# Substitutions in an antibody Fv against ribosomal protein bL12

The target was large ribosomal subunit protein bL12 from Blochmanniella pennsylvanica: MSLTKEQILDAISNMSVMDIVRLTSMMEEKFGVSTASLTTVEPDTSEAIVEEQTEFNVFLTAIGNNKIPVIKTVRSITGLGLKEAKELVESAPVILKESINKDDAETLKKTLETVGASVEIK

Starting Fv, numbered sequentially along each chain: VH: QVQLVQSGAEVKKPGASVKVSCKAFGYTFTKHFLHWVRQAPGQGLEWVGWINPGSGDTRYAQKFQGRVTMTRDTSISTAYMELSRLRSDDTAVYYCARLGGPEDDYLDSWGQGTMVTVSS VL: DIQMTQSPSSVSASVGDRVTIACQASQYIEDELNWYQQRPGKAPQLLIYKASTLGSGVPSRFSGSGSGTDFTLTINSLQPEDFATYYCQQADERPVTFGGGTKLEIK

Predicted complex (target, then binder):
């Protein structure tokens, strides 16, 4: 029986953030690719609409020299407990937030960079 | 002065739903997670879940998955917890509580509690 | 999930006494332990966080200690307003879990 995208989303919504992070890592390892959203680009579309990107993902790419402040900042952003936040930060490069607007993404990036982390918005 | 003011007591029948409100005063509503914790009569504290009022993100204890929904209205600095398909063992005082500042993981301000009674 | 076990479940003591309440976590939680005080008919209030740091406005007769799995709350020179139930709570992981509570009755 095949699962619809909505059924998969519902199942994932019942998972903890740490479970989702582990699933993401397993998928990246298994398929050798990033699990970031893939958009299908139709290369032959003469009327290609260049959409302004309105939803952004925030990636923690490196921890930097100040692991503890990065962990504290990630706790405050994600609502995770200490152990969960440590595991997330130590799994960098890792996605921290998905599908947020540009202003929120830039705010998160600045906050994390202030404590010494490396962050990309994609 | 930080204050959380909750809606009044509710009496419900099994199978019904209840929606408890929590209005925040004295701080920037969107900058602190809000947790919901309940306490059955004569019993201890039980975590229900949290909401990030800034993003609307939520996380619920497994026991409540599928029955609880947490929402907020940032224009009136108010959070809501709705619990559906009520059972008699859902009888409890429901508290909203503010997570402390960005550096610390503790519940530093609590609402006065809302008694929800579920009886046939 | 992390289970938090408090002991004793209740204690009777006199004004001026020293009271010690224990809390044990089912797994290592470093110092991510908070204590709350709940007076009868009232909401809980933060007492201690990070195992040993007093919350704002908390009298110095309260102290917390411990790390790892074993924690204690101590009340020196018990006062009448300390008649309450005390809860520990771990902040190491979600779900948030509380101890079963210790009811302090003042003779």
């Amino acid at each position: 029986m095949s699962l619809t995208k909505e059924q998969i989303l519902d199942a994932i919504s019942n998972m903890s953030v740490m479970d989702i992070v582990r699933l993401t890592s397993m998928m990246e390892e298994k398929f050798g690719v990033s699990t970031a959203s893939l958009t299908t680009v139709e290369p032959d579309t003469s009327e290609a609409i260049v959409e302004e990107q309105t939803e952004f993902n925030v990636f923690l790419t490196a921890i930097g020299n100040n692991k503890i402040p990065v962990i504290k900042t990630v706790r405050s952003i994600t609502g995770l407990g200490l152990k969960e936040a440590k595991e997330l930060v130590e799994s960098a490069p890792v996605i921290l937030k998905e599908s947020i607007n540009k202003d929120d993404a830039e705010t998160l990036k600045k906050t994390l960079e202030t404590v010494g982390a490396s962050v990309e918005i994609k | 002065q930080v204050q959380l003011v909750q809606s009044g007591a509710e009496v419900k029948k099994p199978g019904a739903s209840v929606k408890v409100s929590c209005k925040a005063f004295g701080y920037t509503f969107t900058k602190h997670f809000l947790h919901w914790v309940r306490q059955a009569p004569g019993q201890g504290l039980e975590w229900v879940g949290w909401i990030n009022p800034g993003s609307g993100d939520t996380r619920y204890a497994q026991k409540f998955q599928g029955r609880v929904t947490m929402t907020r209205d940032t224009s009136i600095s108010t959070a809501y917890m709705e619990l559906s398909r009520l059972r008699s063992d859902d009888t409890a005082v429901y508290y909203c509580a503010r997570l402390g500042g960005p550096e610390d993981d503790y519940l530093d301000s609590w609402g006065q509690g809302t008694m929800v009674t579920v009886s046939s | 999930d992390i289970q938090m076990t408090q002991s004793p479940s209740s204690v009777s003591a006199s004004v001026g006494d020293r009271v010690t309440i224990a809390c044990q976590a089912s797994q290592y939680i470093e110092d991510e332990l908070n204590w709350y005080q709940q007076r009868p008919g009232k909401a809980p209030q933060l007492l201690i966080y990070k195992a040993s740091t007093l919350g704002s406005g908390v009298p110095s007769r309260f102290s917390g200690s411990g790390s790892g799995t074993d924690f204690t709350l101590t009340i020196n020179s018990l006062q009448p307003e300390d008649f309450a139930t005390y809860y520990c709570q771990q902040a190491d992981e979600r779900p948030v879990t509380f101890g079963g509570g210790t009811k302090l009755e003042i003779k």

All structures and effects were computed predictions, and nothing was measured in the laboratory.

## The heavy CDR-H2 edge and neighbouring loops

In step 1, heavy Ser55→Glu slightly improved predicted binding. Serine had only grazed target Lys97, whereas the longer, acidic glutamate lay against it and formed a salt bridge. The like charge of nearby target Asp104 may have limited the gain. This variant became the parent sequence.

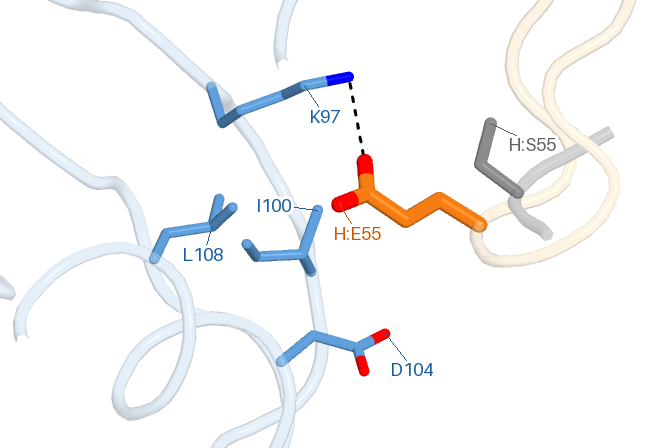
Heavy Ser55→Glu beside target Lys97 and Asp104, with the old side chain gray, the new one orange and target residues blue. The close-ups each come from a single predicted structure, whose polar contacts are dashed; a bond that most other predictions lack is treated as absent in the text.

Step 2, heavy Glu55→Ser + light Asp92→Ile + light Arg94→Tyr, gave a far poorer predicted binder and was discarded. In the parent sequence, light Asp92 hydrogen-bonded to the backbone of target Leu82 and Lys83, and light Arg94 to that of target Gly79. The variant could not be placed reliably on the target, so the cause remained unclear.

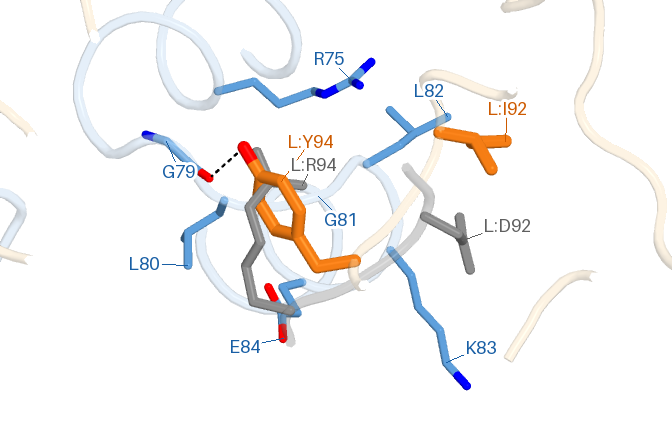
Light Arg94→Tyr and Asp92→Ile with the target stretch from Gly79 to Glu84.

Heavy Phe33→Trp + heavy Trp50→Gln + heavy Glu55→Ser + light Glu32→Gln, in step 3, greatly improved predicted binding. Heavy Trp33 kept the contact with target Thr78 and Gly79 and added a hydrogen bond to the backbone of target Ser76, which a phenylalanine ring cannot donate. Heavy Gln50 preserved the bond to the target Gly79 backbone with less bulk. Light Gln32 met target Arg75 through a hydrogen bond in place of a salt bridge.

The salt bridges from heavy Glu55 to target Lys97 and from heavy Arg59 to target Glu84 also disappeared. A better fit to the target backbone may have outweighed these losses, but no substitution was isolated. All four were carried forward.

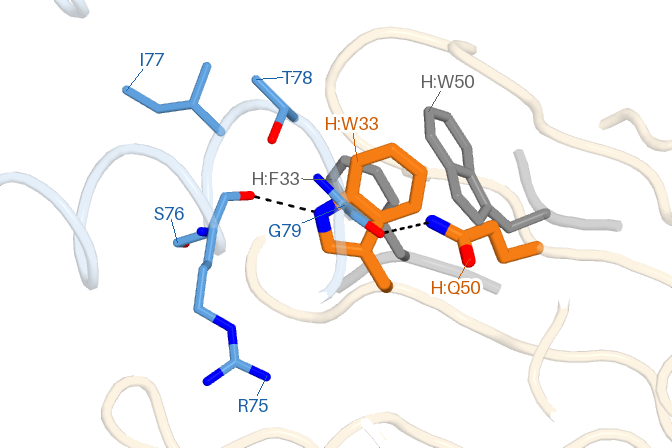
Heavy Phe33→Trp and Trp50→Gln near target Ser76, Thr78 and Gly79.

Step 4 combined heavy Gln50→Trp + light Asp92→Ala + light Glu93→Arg + light Arg94→Met and was much less likely to bind, by the model. It replaced the side chains bonded to the target Gly79 backbone, heavy Gln50 and light Arg94, and altered the charges facing target Lys83 and Glu84. No dependable complex emerged to show which mattered, and the parent sequence stayed.

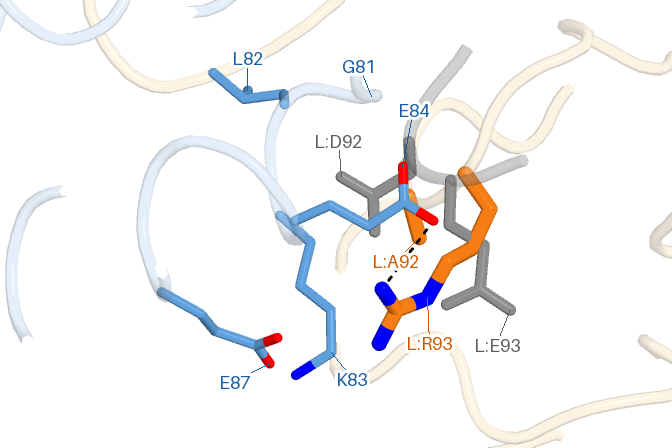
Light Asp92→Ala and Glu93→Arg beside target Leu82, Lys83 and Glu84.

## CDR-H3 and CDR-L3 around target Arg75

In step 5, heavy Asp105→Phe alone sharply reduced predicted binding. The ring still rested against target Arg75 but could not replace the aspartate's salt bridge. Light Ala91 also lost its backbone bond to target Leu82, and light Asp92 lost part of its contact with target Lys83. The penalty therefore probably reflected disturbance of the neighbouring loop as well as the missing charge. Aspartate was retained.

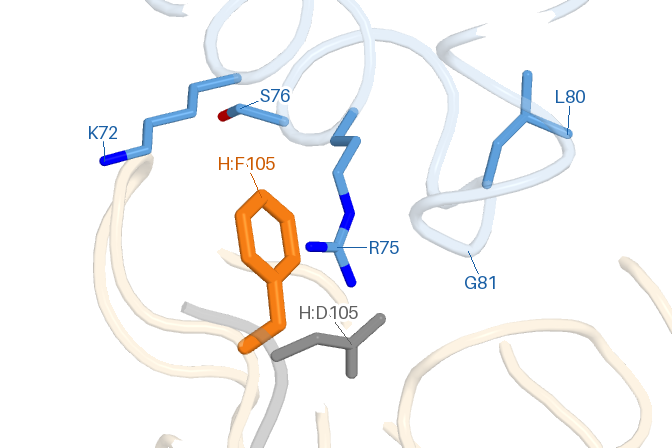
Heavy Asp105→Phe with target Lys72, Arg75 and Ser76.

Light Ala91→Ser, in step 6, left predicted binding essentially unchanged and was not adopted. This position bonded to target Arg75 and Leu82 through its main chain, which serine did equally well. A new salt bridge between light Glu93 and target Lys83 brought no evident benefit.

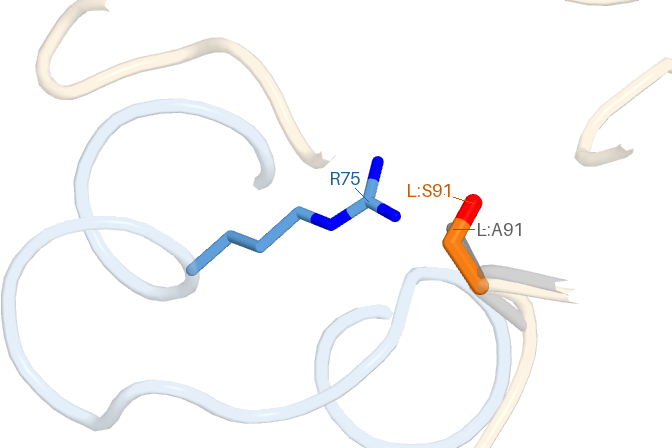
Light Ala91→Ser next to target Arg75.

Step 7, heavy Ser55→Lys + heavy Glu103→Trp + light Ala91→Tyr + light Arg94→Ser, was expected to reduce affinity greatly and was dropped. The two heavy positions had only brushed target Lys97 and Lys72, respectively, while the light positions had hydrogen-bonded to target Arg75, Gly79, Leu82 and Glu84. Disruption of the light loop was plausible, but the modelled placement was too uncertain to confirm it.

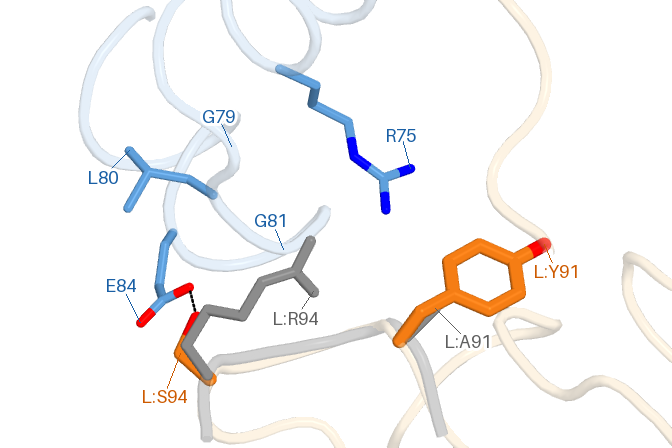
Light Arg94→Ser and Ala91→Tyr near target Arg75, Gly79 and Glu84.

In step 8, heavy Asp105→Tyr + light Gln32→Trp + light Ala91→His + light Arg94→Thr produced a much poorer predicted binder. Target Arg75 lost its salt bridge to heavy Asp105 and its hydrogen bonds to light positions 32 and 91. Light Thr94 bonded to target Glu84 but no longer to target Gly79. New contacts, including light Trp32 against target Arg75, apparently did not compensate, and the set was rejected.

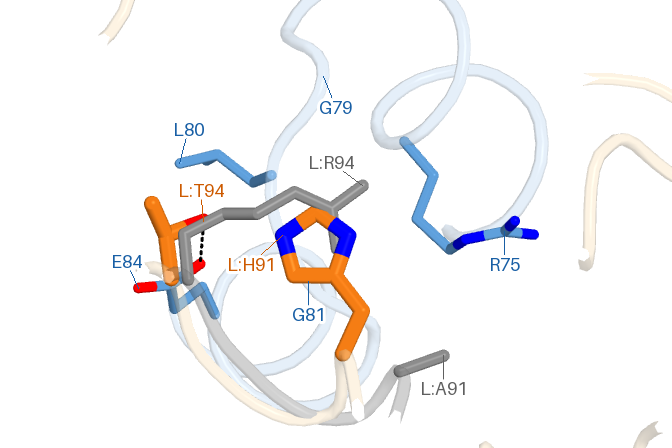
Light Arg94→Thr and Ala91→His with target Arg75, Gly81 and Glu84.

## Loops facing target Lys97, Lys83 and Glu84

Step 9 repeated heavy Ser55→Glu on the newer parent sequence, and predicted binding stayed about the same. The salt bridge to target Lys97 formed again, still close to the negative charge of target Asp104. The small gain of step 1 thus seemed to depend on the surrounding sequence, and serine remained.

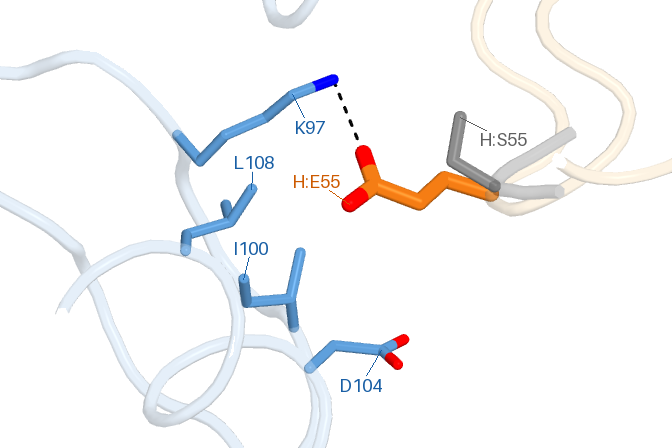
Heavy Ser55→Glu among target Lys97, Ile100, Asp104 and Leu108.

With light Gln32→Asp + light Asp92→Ser + light Arg94→Trp, step 10 made the Fv far less likely to bind, by the model. The replaced residues had supplied hydrogen bonds to target Arg75 and the backbone of target Gly79, Leu82 and Lys83. No trustworthy arrangement was obtained from which to read new contacts, and the variant was set aside.

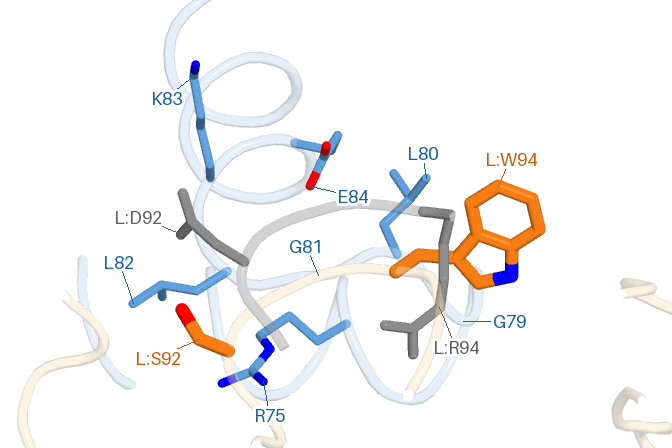
Light Asp92→Ser and Arg94→Trp alongside target Gly79 to Glu84.

Step 11, heavy Leu34→Ile + heavy Pro102→Glu + light Glu93→Ile, yielded a slightly better predicted binder, which became the parent sequence. Light Glu93 had lain against target Glu84, an acid beside an acid. Isoleucine removed that pairing and extended the contact to target Lys83. Heavy Ile34 made no lasting target contact and heavy Glu102 only skimmed target Ser76, although the separate contributions of the three could not be told apart here.

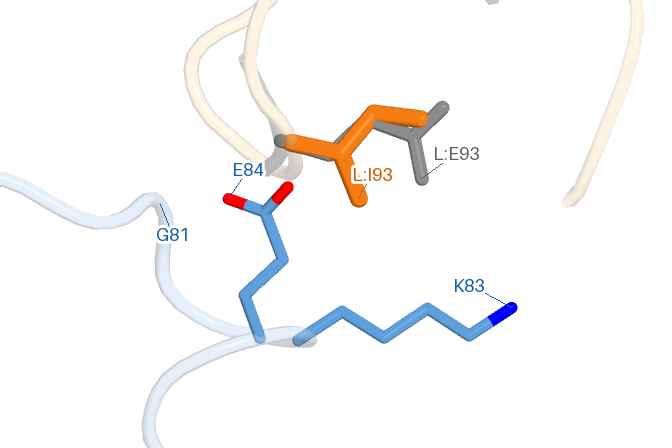
Light Glu93→Ile beside target Gly81, Lys83 and Glu84.

Light Gln32→Glu + light Ala91→Ser + light Ile93→Ser, in step 12, had little effect on predicted binding and was not kept. Light Glu32 regained its salt bridge with target Arg75, but light Ser91 lacked the backbone bond to target Leu82, and light Ser93 scarcely reached target Lys83 and Glu84. Gains and losses may have cancelled.

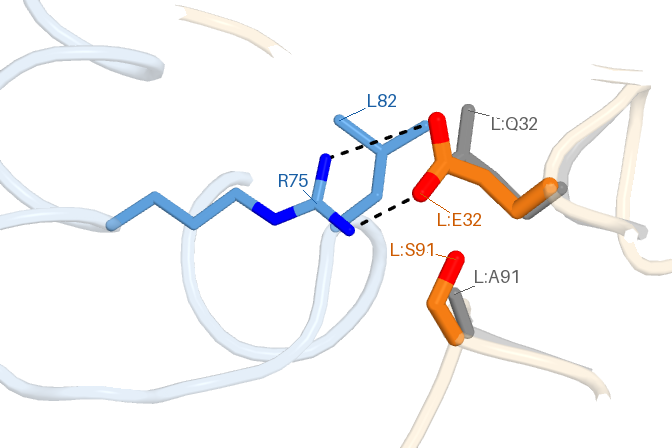
Light Ala91→Ser and Gln32→Glu with target Arg75 and Leu82.

## Heavy and light contacts along target Ser76 to Leu82

In step 13, heavy Trp33→Tyr + heavy Glu103→Ser + light Glu30→Trp + light Ala91→Tyr strongly reduced predicted binding. The set removed the indole bonded to target Ser76, the glutamate resting on target Lys72 and the acid paired with target Lys86, while enlarging light position 91. The resulting placement was unreliable, so no single cause could be assigned, and the parent sequence stood.

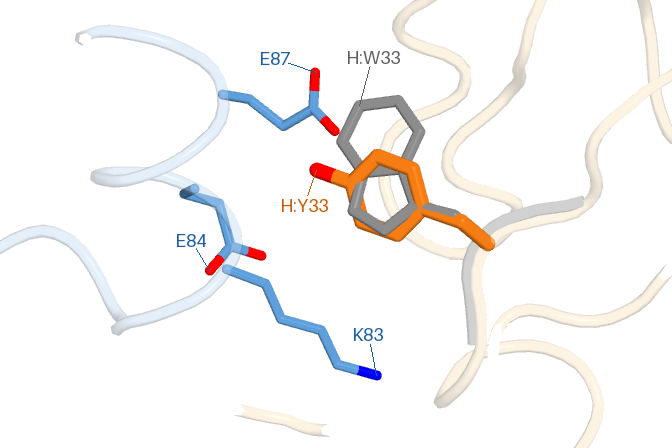
Heavy Trp33→Tyr, with the old binder laid onto the new pose, near target Lys83, Glu84 and Glu87.

Step 14, heavy Gln50→Asn + heavy Glu102→Gln + light Gln32→Ile + light Ala91→Tyr, also gave a far poorer predicted binder and was discarded. Asparagine may have been too short to reach target Gly79, and an isoleucine side chain cannot hydrogen-bond to target Arg75. As with the earlier variants carrying light Tyr91, no credible complex was modelled, although that tyrosine was never tested alone.

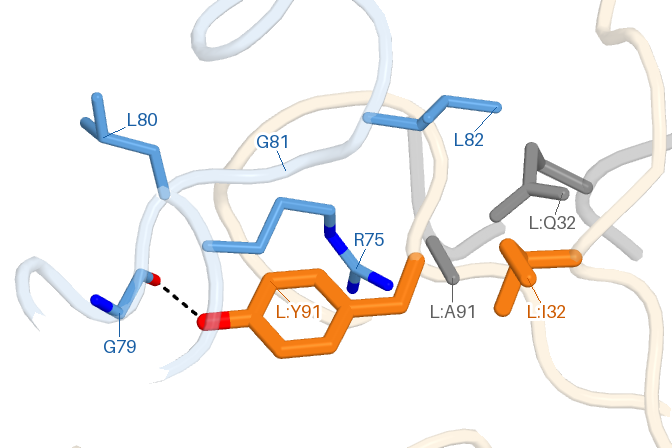
Light Ala91→Tyr and Gln32→Ile near target Arg75, Gly81 and Leu82.

Heavy Trp33→Leu + heavy Arg59→Ile + light Asp92→Met, in step 15, was expected to reduce affinity by a wide margin. Heavy Leu33 still touched target Gly79 but lost the contact with target Thr78 and the bond to target Ser76. Light Met92 kept the main-chain pairing but lacked aspartate's additional bond to the target Lys83 backbone. New bonds from heavy Asn52 to target Ser76 and Ile77 evidently fell short of compensating, and nothing was carried forward.

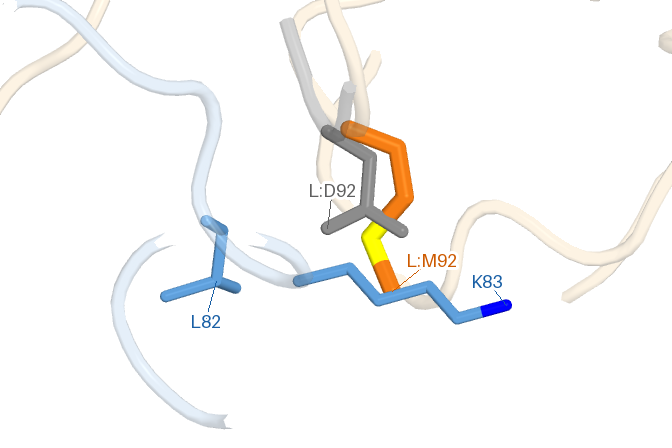
Light Asp92→Met against target Leu82 and Lys83.

## CDR-H3, CDR-L3 and the CDR-H2 rim

Step 16, the reversion heavy Glu102→Pro, left predicted binding about level. Either residue made only glancing contact near target Ser76, suggesting that this position had contributed little in step 11. The parent sequence kept glutamate.

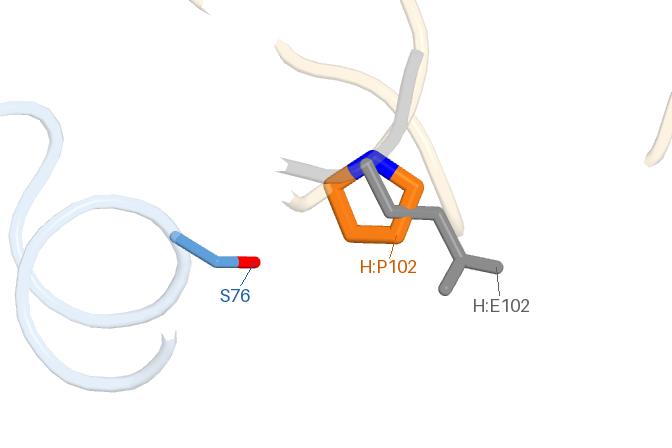
Heavy Glu102→Pro next to target Ser76.

In step 17, light Ala91→Arg + light Ile93→Arg + light Arg94→Met was about as likely to bind as the parent sequence, by the model, and was not adopted. The new arginines sat near like charges, target Arg75 and Lys83. Heavy Asp105 lost its salt bridge, and light position 94 lost its bond to target Gly79.

In exchange, light Arg91 bonded to the target Leu80 backbone, light Arg93 paired with target Glu87, and heavy Arg59 bonded to the backbone of target Thr78 and Gly79. Light Met94 maintained contact with target Leu80 and Glu84. These interactions probably offset the losses.

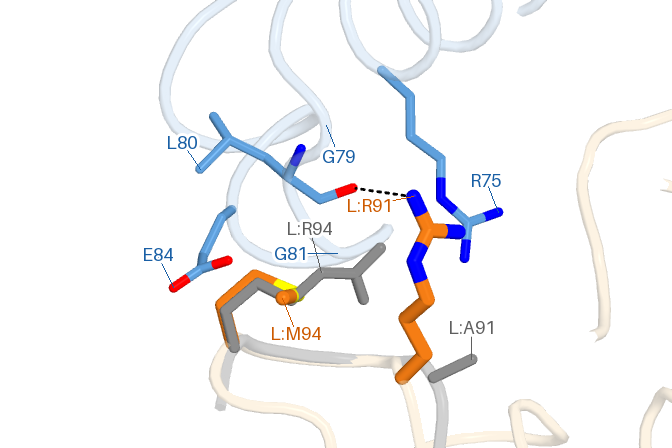
Light Arg94→Met and Ala91→Arg with target Arg75, Gly79, Leu80 and Glu84.

Heavy Ser55→Trp, in step 18, made no appreciable difference to predicted binding and was not retained. Where serine had hardly met the target, tryptophan covered target Lys97, Ile100 and Leu108 and hydrogen-bonded to target Asp104. Heavy Glu103 lost its contact with target Lys72, but the contacts did not clearly explain why the added surface brought no gain.

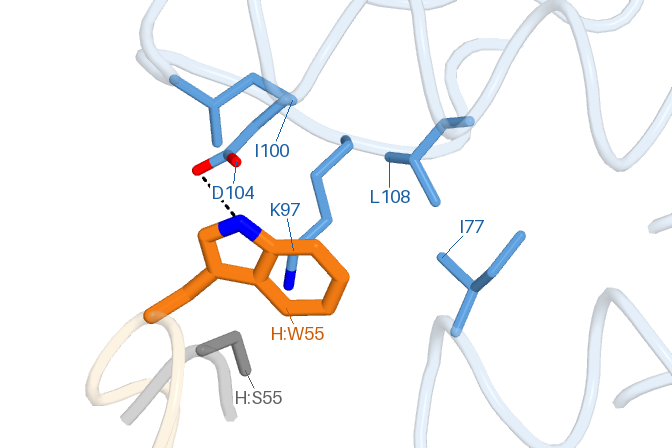
Heavy Ser55→Trp among target Lys97, Ile100, Asp104 and Leu108.

## The interface as a whole

The best design came from step 11 and carried heavy Phe33→Trp + heavy Leu34→Ile + heavy Trp50→Gln + heavy Pro102→Glu + light Glu32→Gln + light Glu93→Ile. It was a far better predicted binder than the starting Fv, with an interface modelled at moderate confidence.

Its sequence was: VH: QVQLVQSGAEVKKPGASVKVSCKAFGYTFTKHWIHWVRQAPGQGLEWVGQINPGSGDTRYAQKFQGRVTMTRDTSISTAYMELSRLRSDDTAVYYCARLGGEEDDYLDSWGQGTMVTVSS VL: DIQMTQSPSSVSASVGDRVTIACQASQYIEDQLNWYQQRPGKAPQLLIYKASTLGSGVPSRFSGSGSGTDFTLTINSLQPEDFATYYCQQADIRPVTFGGGTKLEIK

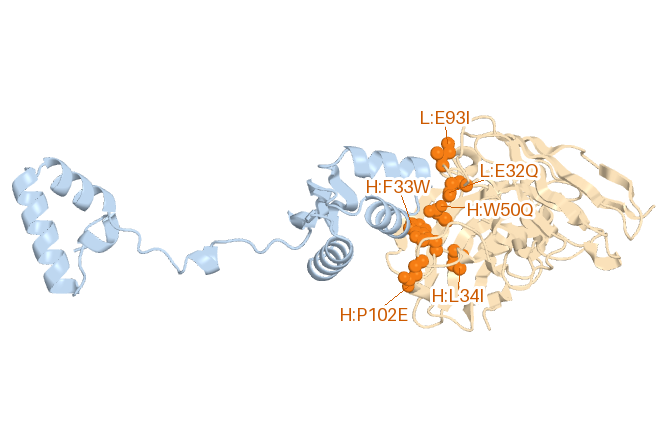
The whole final complex, with the target pale blue, the binder pale orange and side chains that differ from the start as orange spheres.

The predictions favored hydrogen bonds to the exposed target backbone between Ser76 and Lys83. Heavy Trp33 offered a large ring with a donor, heavy Gln50 a slim amide, and light residues 91 to 94 largely their own main chain, supported by the side chains of light Asp92 and Arg94. Target Arg75 was best served by an acid at heavy 105 and glutamine or glutamate at light 32. Nonpolar light Ile93 lay across target Lys83 and Glu84. The acids heavy Asp57 and light Glu30 paired with target Lys97 and Lys86, though neither was tested alone.

The predictions disfavored an aromatic residue at heavy 105. On evidence from combined substitutions only, they also disfavored rings at light 91 or 94 and the replacement of heavy Trp33, heavy Gln50 or light Asp92. Changes at heavy 55 and 102, on the rim, offered little or no predicted benefit.